The binder covered a mostly helical surface of a MerR family transcriptional regulator from Paeniclostridium sordellii. That surface joined the target's N-terminal helix to a later helical stretch, where an aspartate lay among a tryptophan, a leucine and methionines. The design was a 93-residue minibinder that initially met this surface with the first two of its three helices.

Target sequence: MIRTYRKMKKITQKELAEKLNVSQGYISKLEKGHGNPTLEQIIHLADALGISAYSLASWLIDMKLMADYNTEYANELGVFIA

Starting design: PSAPERALPAKFPFFERARSLLIQTVALGDTSERAKRLIREKFRLLRETKRTMDAFDDGKITDAQFARRVRAITRQARRAVRKIEAQLRRVRQ

Folding the sequences together gives this model.
């Protein structure tokens, strides 16, 4: 999601990193789904990418839930992963 | 706006709404197989969306192919949301 919208806006990782005052390597981590951005960083990312901060946060949450890969837990209760 | 931009708007509401509604059904104690299938359907569509974005980002599909795939996912997501809304109504009775 982050990489897709960044590319559609034709923004480089370096430009996005400069706007957020973080390293380009940190942007690369976030694009791979490996970072834990602060709420402030989520708001600034969403603004830079022209998307809703709520939509970005929702996607990041769902990526974390999916990456934790607790399919058995999701199938049994759904409480943690819904 | 280009075809990809039209397919992926600034507001991406379907997964947010699906998650919100599913949280409500689970909070009301629904552990039915229908509720579990709906949760799995949401995550299947989420995975399909991620795969489509990754393919676009890697240059493996055209702008038109990307837009077509996202529109198809959006139609499936709208249907899934309607099923979840129906499930929530059943649980609230």

Every structure and every verdict on binding here came from computation, with nothing measured in an experiment. Each variant was made from the best design so far and compared with it, and all replacements were in the binder.

## Variant 1: Lys50→Val and Met53→Phe

On binder helix 2, Lys50 lay against target Trp59 and Met63, and Met53 against target Met1 and Trp59. With valine and phenylalanine in their places, the design came out behind in the prediction. The new side chains kept the same partners, and binder Thr31 gained a contact with target Leu77, so the contacts did not explain the setback.

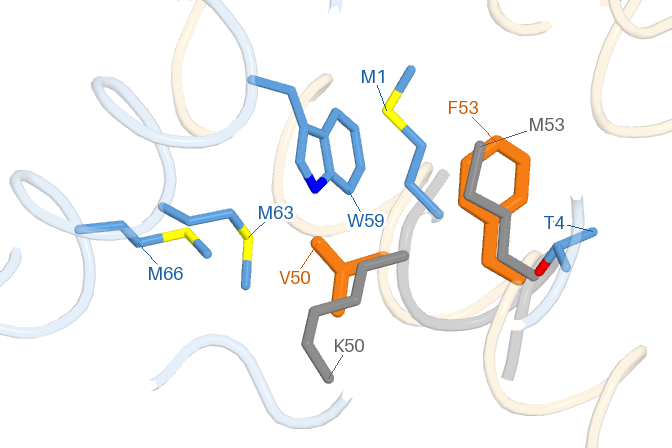
Lys50→Val and Met53→Phe, with old side chains in gray, new ones in orange, and target Met1, Thr4, Trp59, Met63 and Met66 in blue. These views use one predicted model apiece and draw its polar contacts as dashes; only those that persist from model to model count as bonds in the text.

## Variant 2: Phe43→Met and Leu46→Ile

Also on helix 2, Phe43 covered target Leu65 and Met66, while Leu46 nestled among target Trp59, Asp62, Met63 and Met66. The prediction put this pair behind the starting design. Met43 kept the phenylalanine's partners, but Ile46 touched only Asp62, and binder Lys50 now reached Met66. Isoleucine branches nearer the backbone than leucine and may have fitted less well, though losing the aromatic ring could also have mattered.

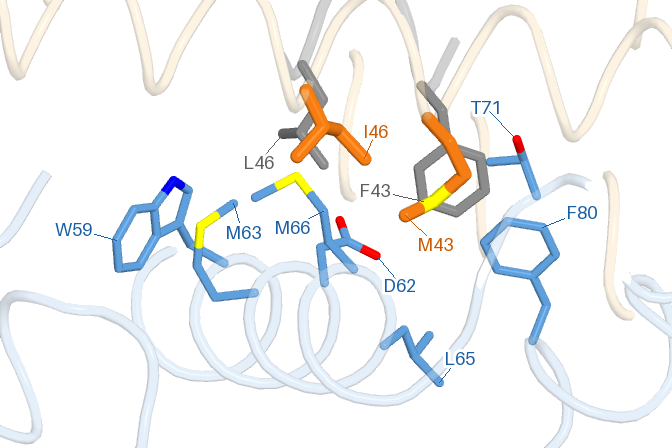
Phe43→Met and Leu46→Ile beside target Trp59, Asp62, Met63, Leu65 and Met66.

## Variant 3: Leu46→Glu and Phe56→Ser

Binder Leu46 occupied the patch around target Asp62, and Phe56, further along helix 2, rested on target Thr4. This variant came out far behind, and the binder could not be placed reliably on the target. A carboxylate beside Asp62 was plausibly repelled, and serine offered little of phenylalanine's nonpolar surface.

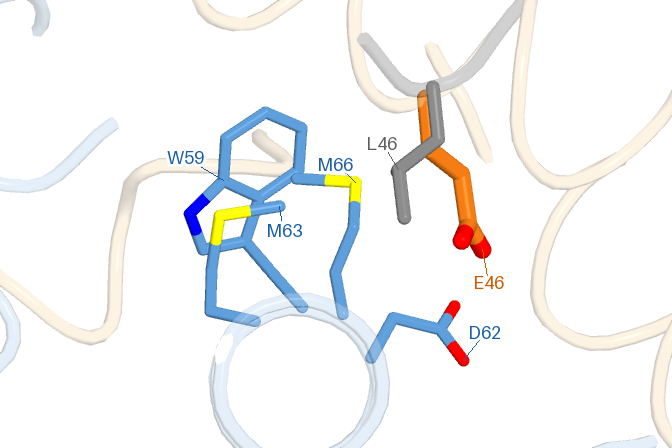
Leu46→Glu laid onto the earlier design's pose, with target Trp59, Asp62, Met63 and Met66.

## Variant 4: Arg40→Gln and Asp57→Thr

On helix 2, Arg40 had no lasting contact with the target. Binder Asp57 sat against target Arg3 and Thr4, hydrogen-bonded to Thr4 and made a backbone hydrogen bond to target Lys7. Together the replacements fell behind in the prediction. Thr57 touched all of those residues but formed neither bond, suggesting that aspartate's polar interactions were useful, although its replacement was not tested alone.

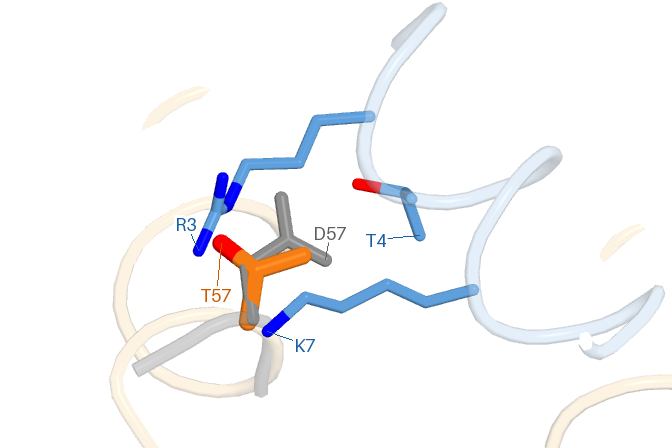
Asp57→Thr with target Arg3, Thr4 and Lys7.

## Variant 5: Leu46→Val and Met53→Gln

Binder Leu46 and Met53 both leaned on target Trp59, with Met53 also reaching target Met1. The resulting design finished far behind, with no dependable binding arrangement. Shortening one side chain and making the other polar probably thinned the hydrophobic cover over the tryptophan.

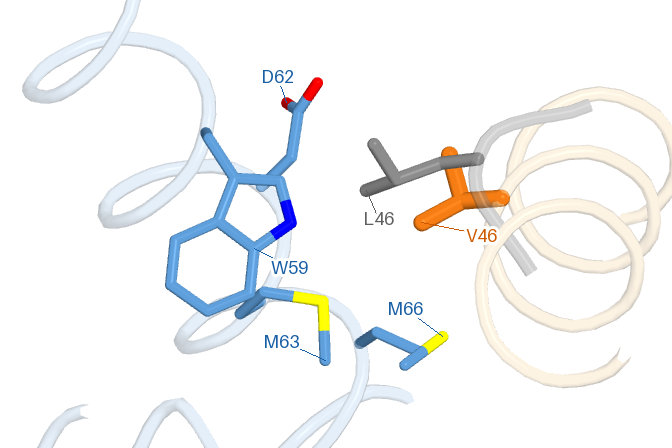
Leu46→Val with target Trp59, Asp62, Met63 and Met66.

## Variant 6: Glu5→Asp and Asp57→Gly

Glu5, early in binder helix 1, touched target Met8, while Asp57 engaged target Arg3, Thr4 and Lys7. In the prediction this variant came out behind. Asp5 only grazed target Tyr5, and Gly57 kept just the backbone bond to Lys7. Helix 1 lost backbone bonds to target Tyr5 and Ser52, while helix 2 gained contacts, including Ile39 with target Tyr69 and Ile81. A looser hold on the target's N-terminal helix was a likely cost.

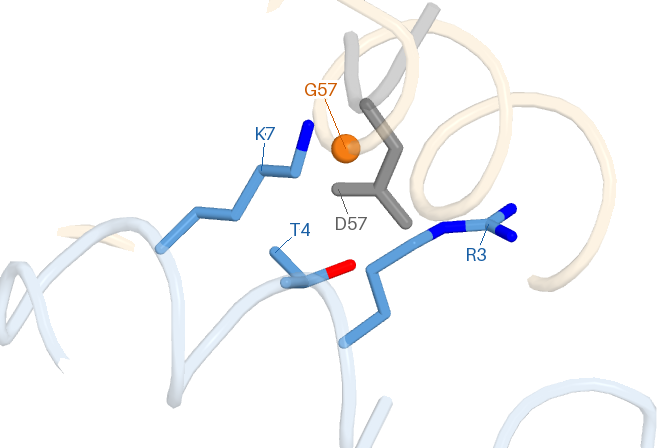
Asp57→Gly with target Arg3, Thr4 and Lys7.

## Variant 7: Ala10→His, Glu16→Ser and Phe43→Gln

On helix 1, Ala10 shared a backbone hydrogen bond with target Ser52, and Glu16 bonded to target Ser55 and touched Ser58. Binder Phe43 covered target Leu65 and Met66. The combination landed far behind and gave no trustworthy model of the complex. Serine may have been too short to replace glutamate, and glutamine too polar for the hydrophobic patch, but the effects could not be separated.

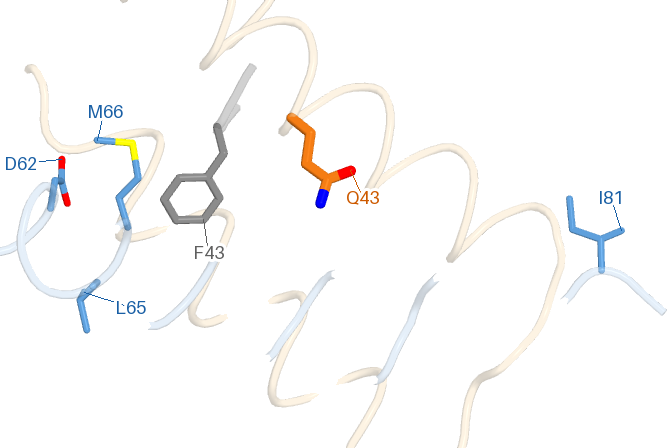
Phe43→Gln with target Asp62, Leu65, Met66 and Ile81.

## Variant 8: Lys11→Tyr, Lys50→Tyr and Asp58→Lys

Binder Lys11 brushed target Ser52 and Ser55, Lys50 lay along target Trp59 and Met63, and Asp58 formed a salt bridge with target Arg3. The prediction placed this variant far behind. Tyr11 and Lys58 made no stable contact, and Tyr50 kept only Met63. Helix 1 lost hydrogen bonds to target Tyr5, Ser52 and Ser58, although its Phe12 reached Trp59. Reversing the charge facing Arg3 and disturbing the packing on Trp59 could both have contributed.

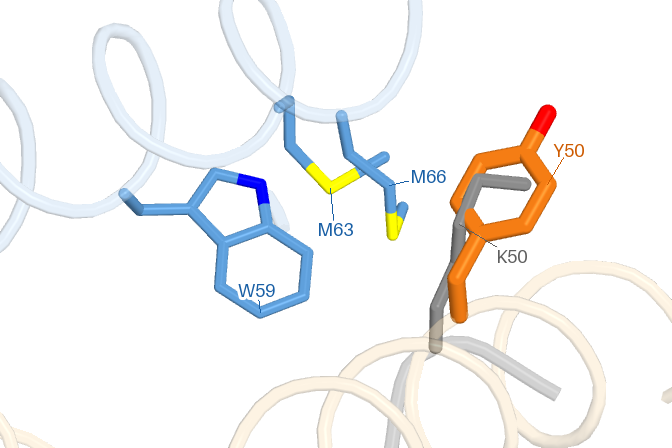
Lys50→Tyr with target Trp59, Met63 and Met66.

## Variant 9: Lys36→Thr and Lys42→Leu

On helix 2, Lys36 skimmed target Glu76 and Leu77, whereas Lys42 made a salt bridge with target Asp62 and a hydrogen bond to the backbone of target Ala82. Replacing both left the design far behind, its position on the target uncertain. Leucine could make neither polar interaction, so the loss of Lys42 seemed the likelier cause.

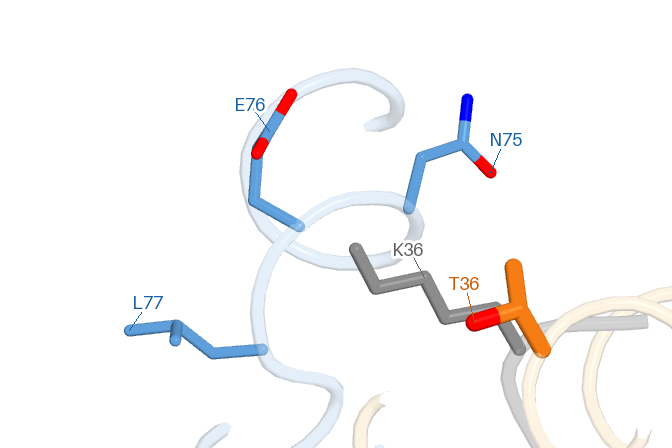
Lys36→Thr laid onto the earlier design's pose, with target Asn75, Glu76 and Leu77.

## Variant 10: Leu8→Met, Pro9→Asp and Ala35→Leu

Leu8 and Pro9 of helix 1 both made backbone hydrogen bonds to target Tyr5, and Leu8 also lay against Tyr5 and target Met8. Ala35, on helix 2, had no regular partner. This variant came out ahead in the prediction and became the best design so far, carrying all three replacements forward.

The binder's new Met8 rested on Tyr5, Asp9 hydrogen-bonded to it, and Leu35 stayed out of contact. Binder Glu5 gained a salt bridge with target Lys9 and Phe12 settled against target Ser55, while Ala10 lost its bond to target Ser52 and Leu46 its contact with target Met66. Helix 1 may have seated more favorably, but no single replacement could be credited.

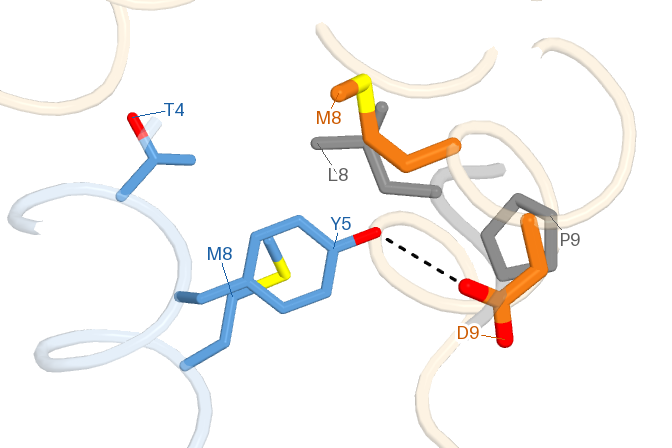
Leu8→Met and Pro9→Asp with target Thr4, Tyr5 and Met8.

## Variant 11: Phe14→Val and Lys42→Arg

Phe14, on helix 1, made no consistent target contact, and binder Lys42 paired with target Asp62. The prediction moved this design ahead of variant 10, so it became the best design so far and both replacements were kept.

Arg42 preserved the salt bridge, and Val14 remained off the interface. Binder Pro4 reached target Met8, and Asp57 bonded to the backbone of target Thr4. However, binder Asp9 lost its bond to target Tyr5, Phe12 left Tyr5, Leu46 left target Trp59, and Glu16 approached the like-charged Asp62. Arginine's broad charged group may have suited Asp62, but these mixed changes did not establish which replacement helped.

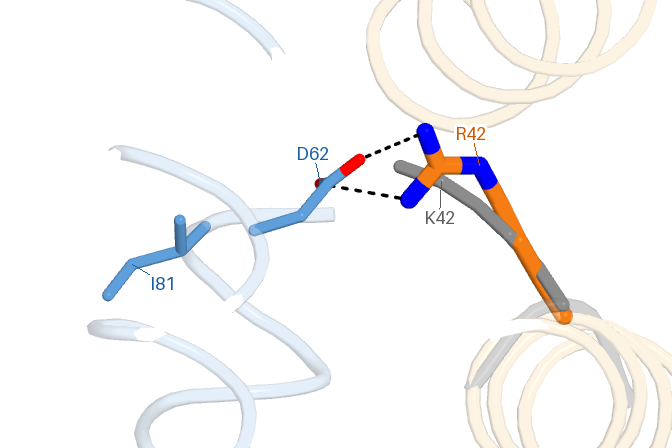
Lys42→Arg with target Asp62 and Ile81.

## Variant 12: Glu5→Val and Arg51→Asp

Binder Glu5 now formed a salt bridge with target Lys9, while Arg51 on helix 2 had no steady partner. The variant came out about level with the best design so far and was not kept. Val5 made only glancing contact with target Tyr5 and Met8, suggesting that the lost salt bridge had contributed little.

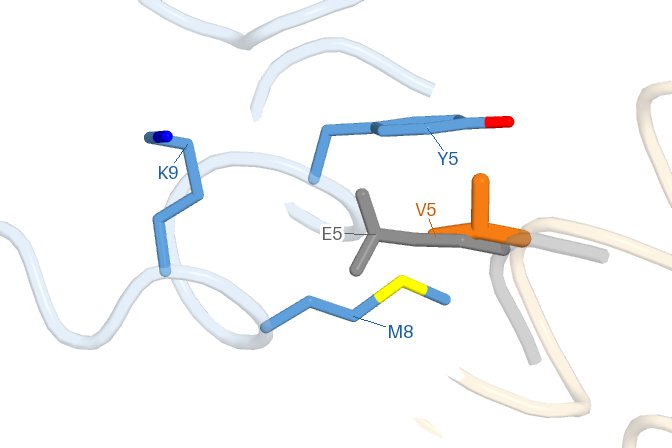
Glu5→Val with target Tyr5, Met8 and Lys9.

## Variant 13: Pro1→Ser, Glu5→Val and Ile39→Val

Pro1, at the binder's tip, had no lasting target contact; Glu5 paired with target Lys9, and Ile39 on helix 2 touched target Gly78. The prediction was essentially unchanged, and variant 11 stayed in place. Neither Ser1 nor Val39 held a contact, and Val5 grazed target Tyr5 and Met8. The contact with Gly78 therefore also looked dispensable.

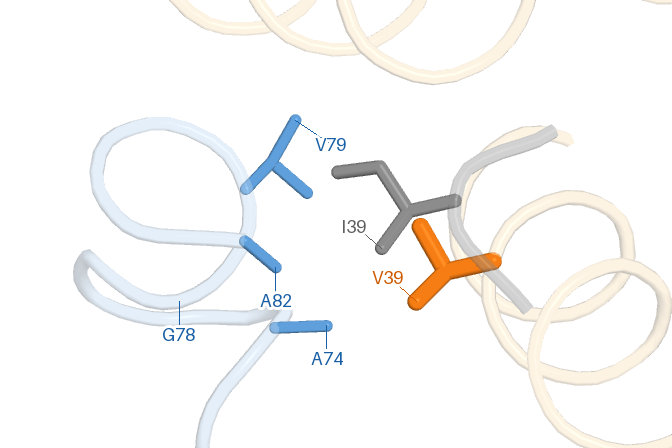
Ile39→Val with target Ala74, Gly78, Val79 and Ala82.

## Variant 14: Glu5→Val, Lys11→Met and Ala77→Val

Binder Glu5 bridged to target Lys9, while Lys11 on helix 1 and Ala77 on helix 3 had no stable partners. This set roughly tied with the best design so far and was set aside. Val5 lay against target Met8, and Met11 and Val77 remained uninvolved. Binder Met8 gained target Thr4 and Met8, and Asp9 regained its bond to target Tyr5, but Phe12 left target Ser55 and Glu16 lost its bond to target Ser58. Gains and losses along helix 1 may have cancelled.

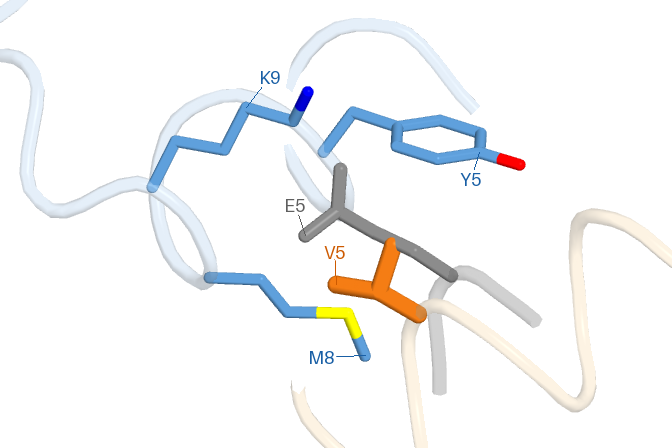
Glu5→Val beside target Tyr5, Met8 and Lys9.

## Variant 15: Leu46→Arg, Arg47→Met and Met53→Arg

Along helix 2, Leu46 touched target Asp62, Arg47 lay on target Met66, and Met53 fitted among target Met1, Thr4 and Trp59. These replacements dropped the design far behind in the prediction, and no credible placement emerged. Two long, charged side chains were probably hard to accommodate on this largely nonpolar surface, even with Asp62 nearby, and losing Arg47 may have added to the cost.

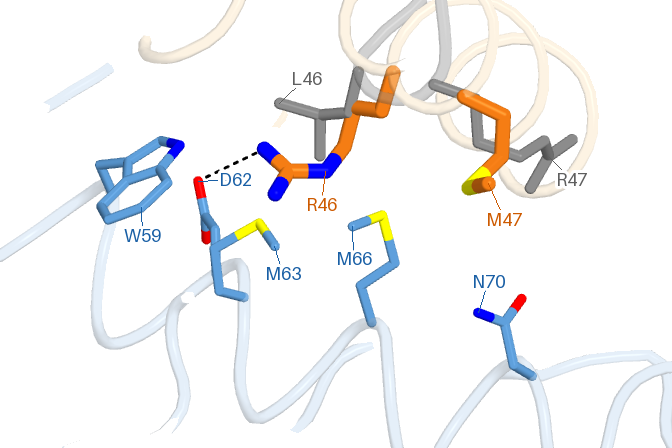
Leu46→Arg and Arg47→Met with target Trp59, Asp62, Met63, Met66 and Asn70.

## Variant 16: Lys11→Met and Thr25→Ile

Neither Lys11 nor Thr25, both on helix 1, held a steady target contact. The variant ran about even with the best design so far and was not carried forward. Met11 and Ile25 also stayed clear of the target, which probably explained the lack of effect. Elsewhere helix 1 traded contacts, with Glu5 and binder Met8 taking over from Pro4 against target Met8.

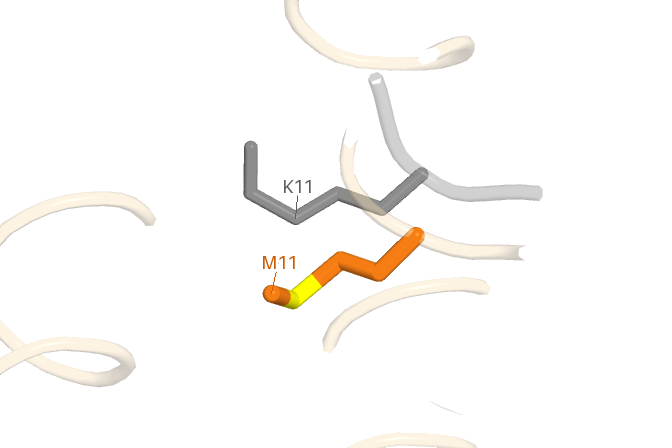
Lys11→Met, with no target residue close enough to be drawn.

## Variant 17: Lys36→Asn and Met53→Glu

Binder Lys36 had no regular partner in this design, whereas Met53 sat among target Met1, Thr4 and Trp59. The pair came out behind in the prediction. The binder shifted, with Asn36 touching target Asn75 and Glu53 trading methionine's packing for a hydrogen bond to the Met1 backbone. Binder Thr49 lost Trp59, and Phe43 lost target Tyr69. The new bond apparently did not repay putting a charge into a hydrophobic site, though Asn36 may have played a part.

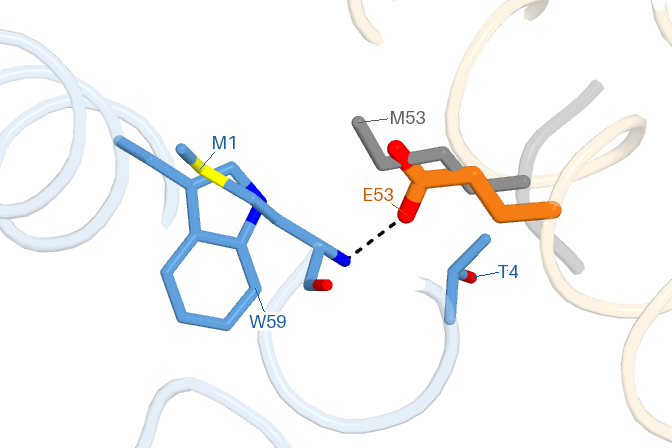
Met53→Glu with target Met1, Thr4 and Trp59.

## Variant 18: Arg19→Gln, Leu46→Pro and Phe56→Leu

Arg19 on helix 1 made a salt bridge with target Asp62, which binder Leu46 also touched, and Phe56 covered target Thr4 and Met8. The prediction left this variant far behind. Gln19 had no stable contact, Leu56 only brushed its partners, and Pro46 met Asp62 and target Met66, which binder Phe43 no longer reached. The lost salt bridge, the smaller side chain at position 56 and proline's tendency to disrupt a helix were all plausible causes.

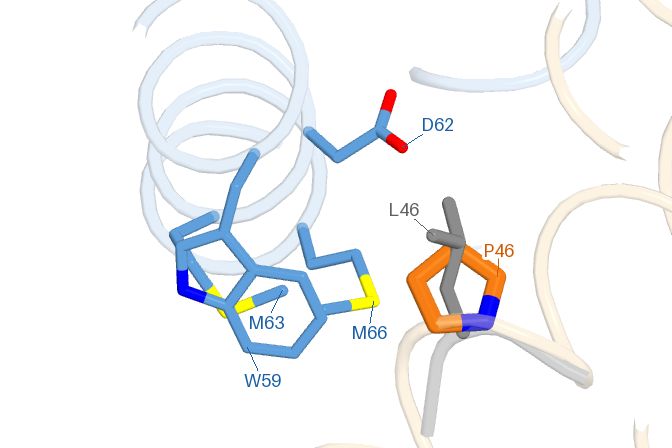
Leu46→Pro with target Trp59, Asp62, Met63 and Met66.

## The resulting design

Variant 11 was the best overall, ahead of the start and with a confidently predicted interface. It carried Leu8→Met, Pro9→Asp, Phe14→Val, Ala35→Leu and Lys42→Arg.

Final design: PSAPERAMDAKFPVFERARSLLIQTVALGDTSERLKRLIRERFRLLRETKRTMDAFDDGKITDAQFARRVRAITRQARRAVRKIEAQLRRVRQ

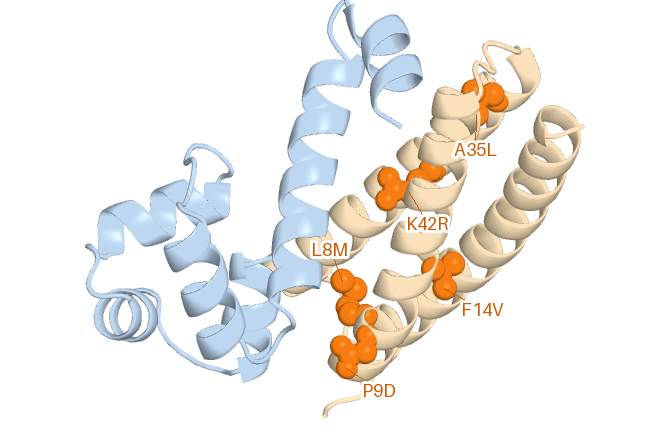
The whole final complex, with the target in pale blue, the binder in pale orange and the side chains that differ from the start as orange spheres.

Because replacements always came in groups, preferences at single positions remained inferences. The predictions favored a hydrophobic face on binder helix 2: Phe43 on target Leu65, Met66 and Tyr69, Met53 among target Met1, Thr4 and Trp59, and Phe56 on target Thr4 and Met8, with Thr49 and Lys50 also covering Trp59. Every variant that replaced binder Leu46 fell behind, although that leucine's sole remaining contact, target Asp62, did not fully explain this sensitivity.

Among polar groups, the predictions favored positive side chains at binder positions 19 and 42 facing target Asp62, and a hydrogen-bonding aspartate at position 57 beside target Thr4. On helix 1, methionine and aspartate at positions 8 and 9, near target Tyr5, accompanied an improvement, while valine at 5 and methionine at 11 were tolerated. For predicted binding, the changes to avoid were charged or polar residues at positions 43, 46, 53 and 56, proline or a β-branched side chain at 46, and removal of the positive charges around target Asp62.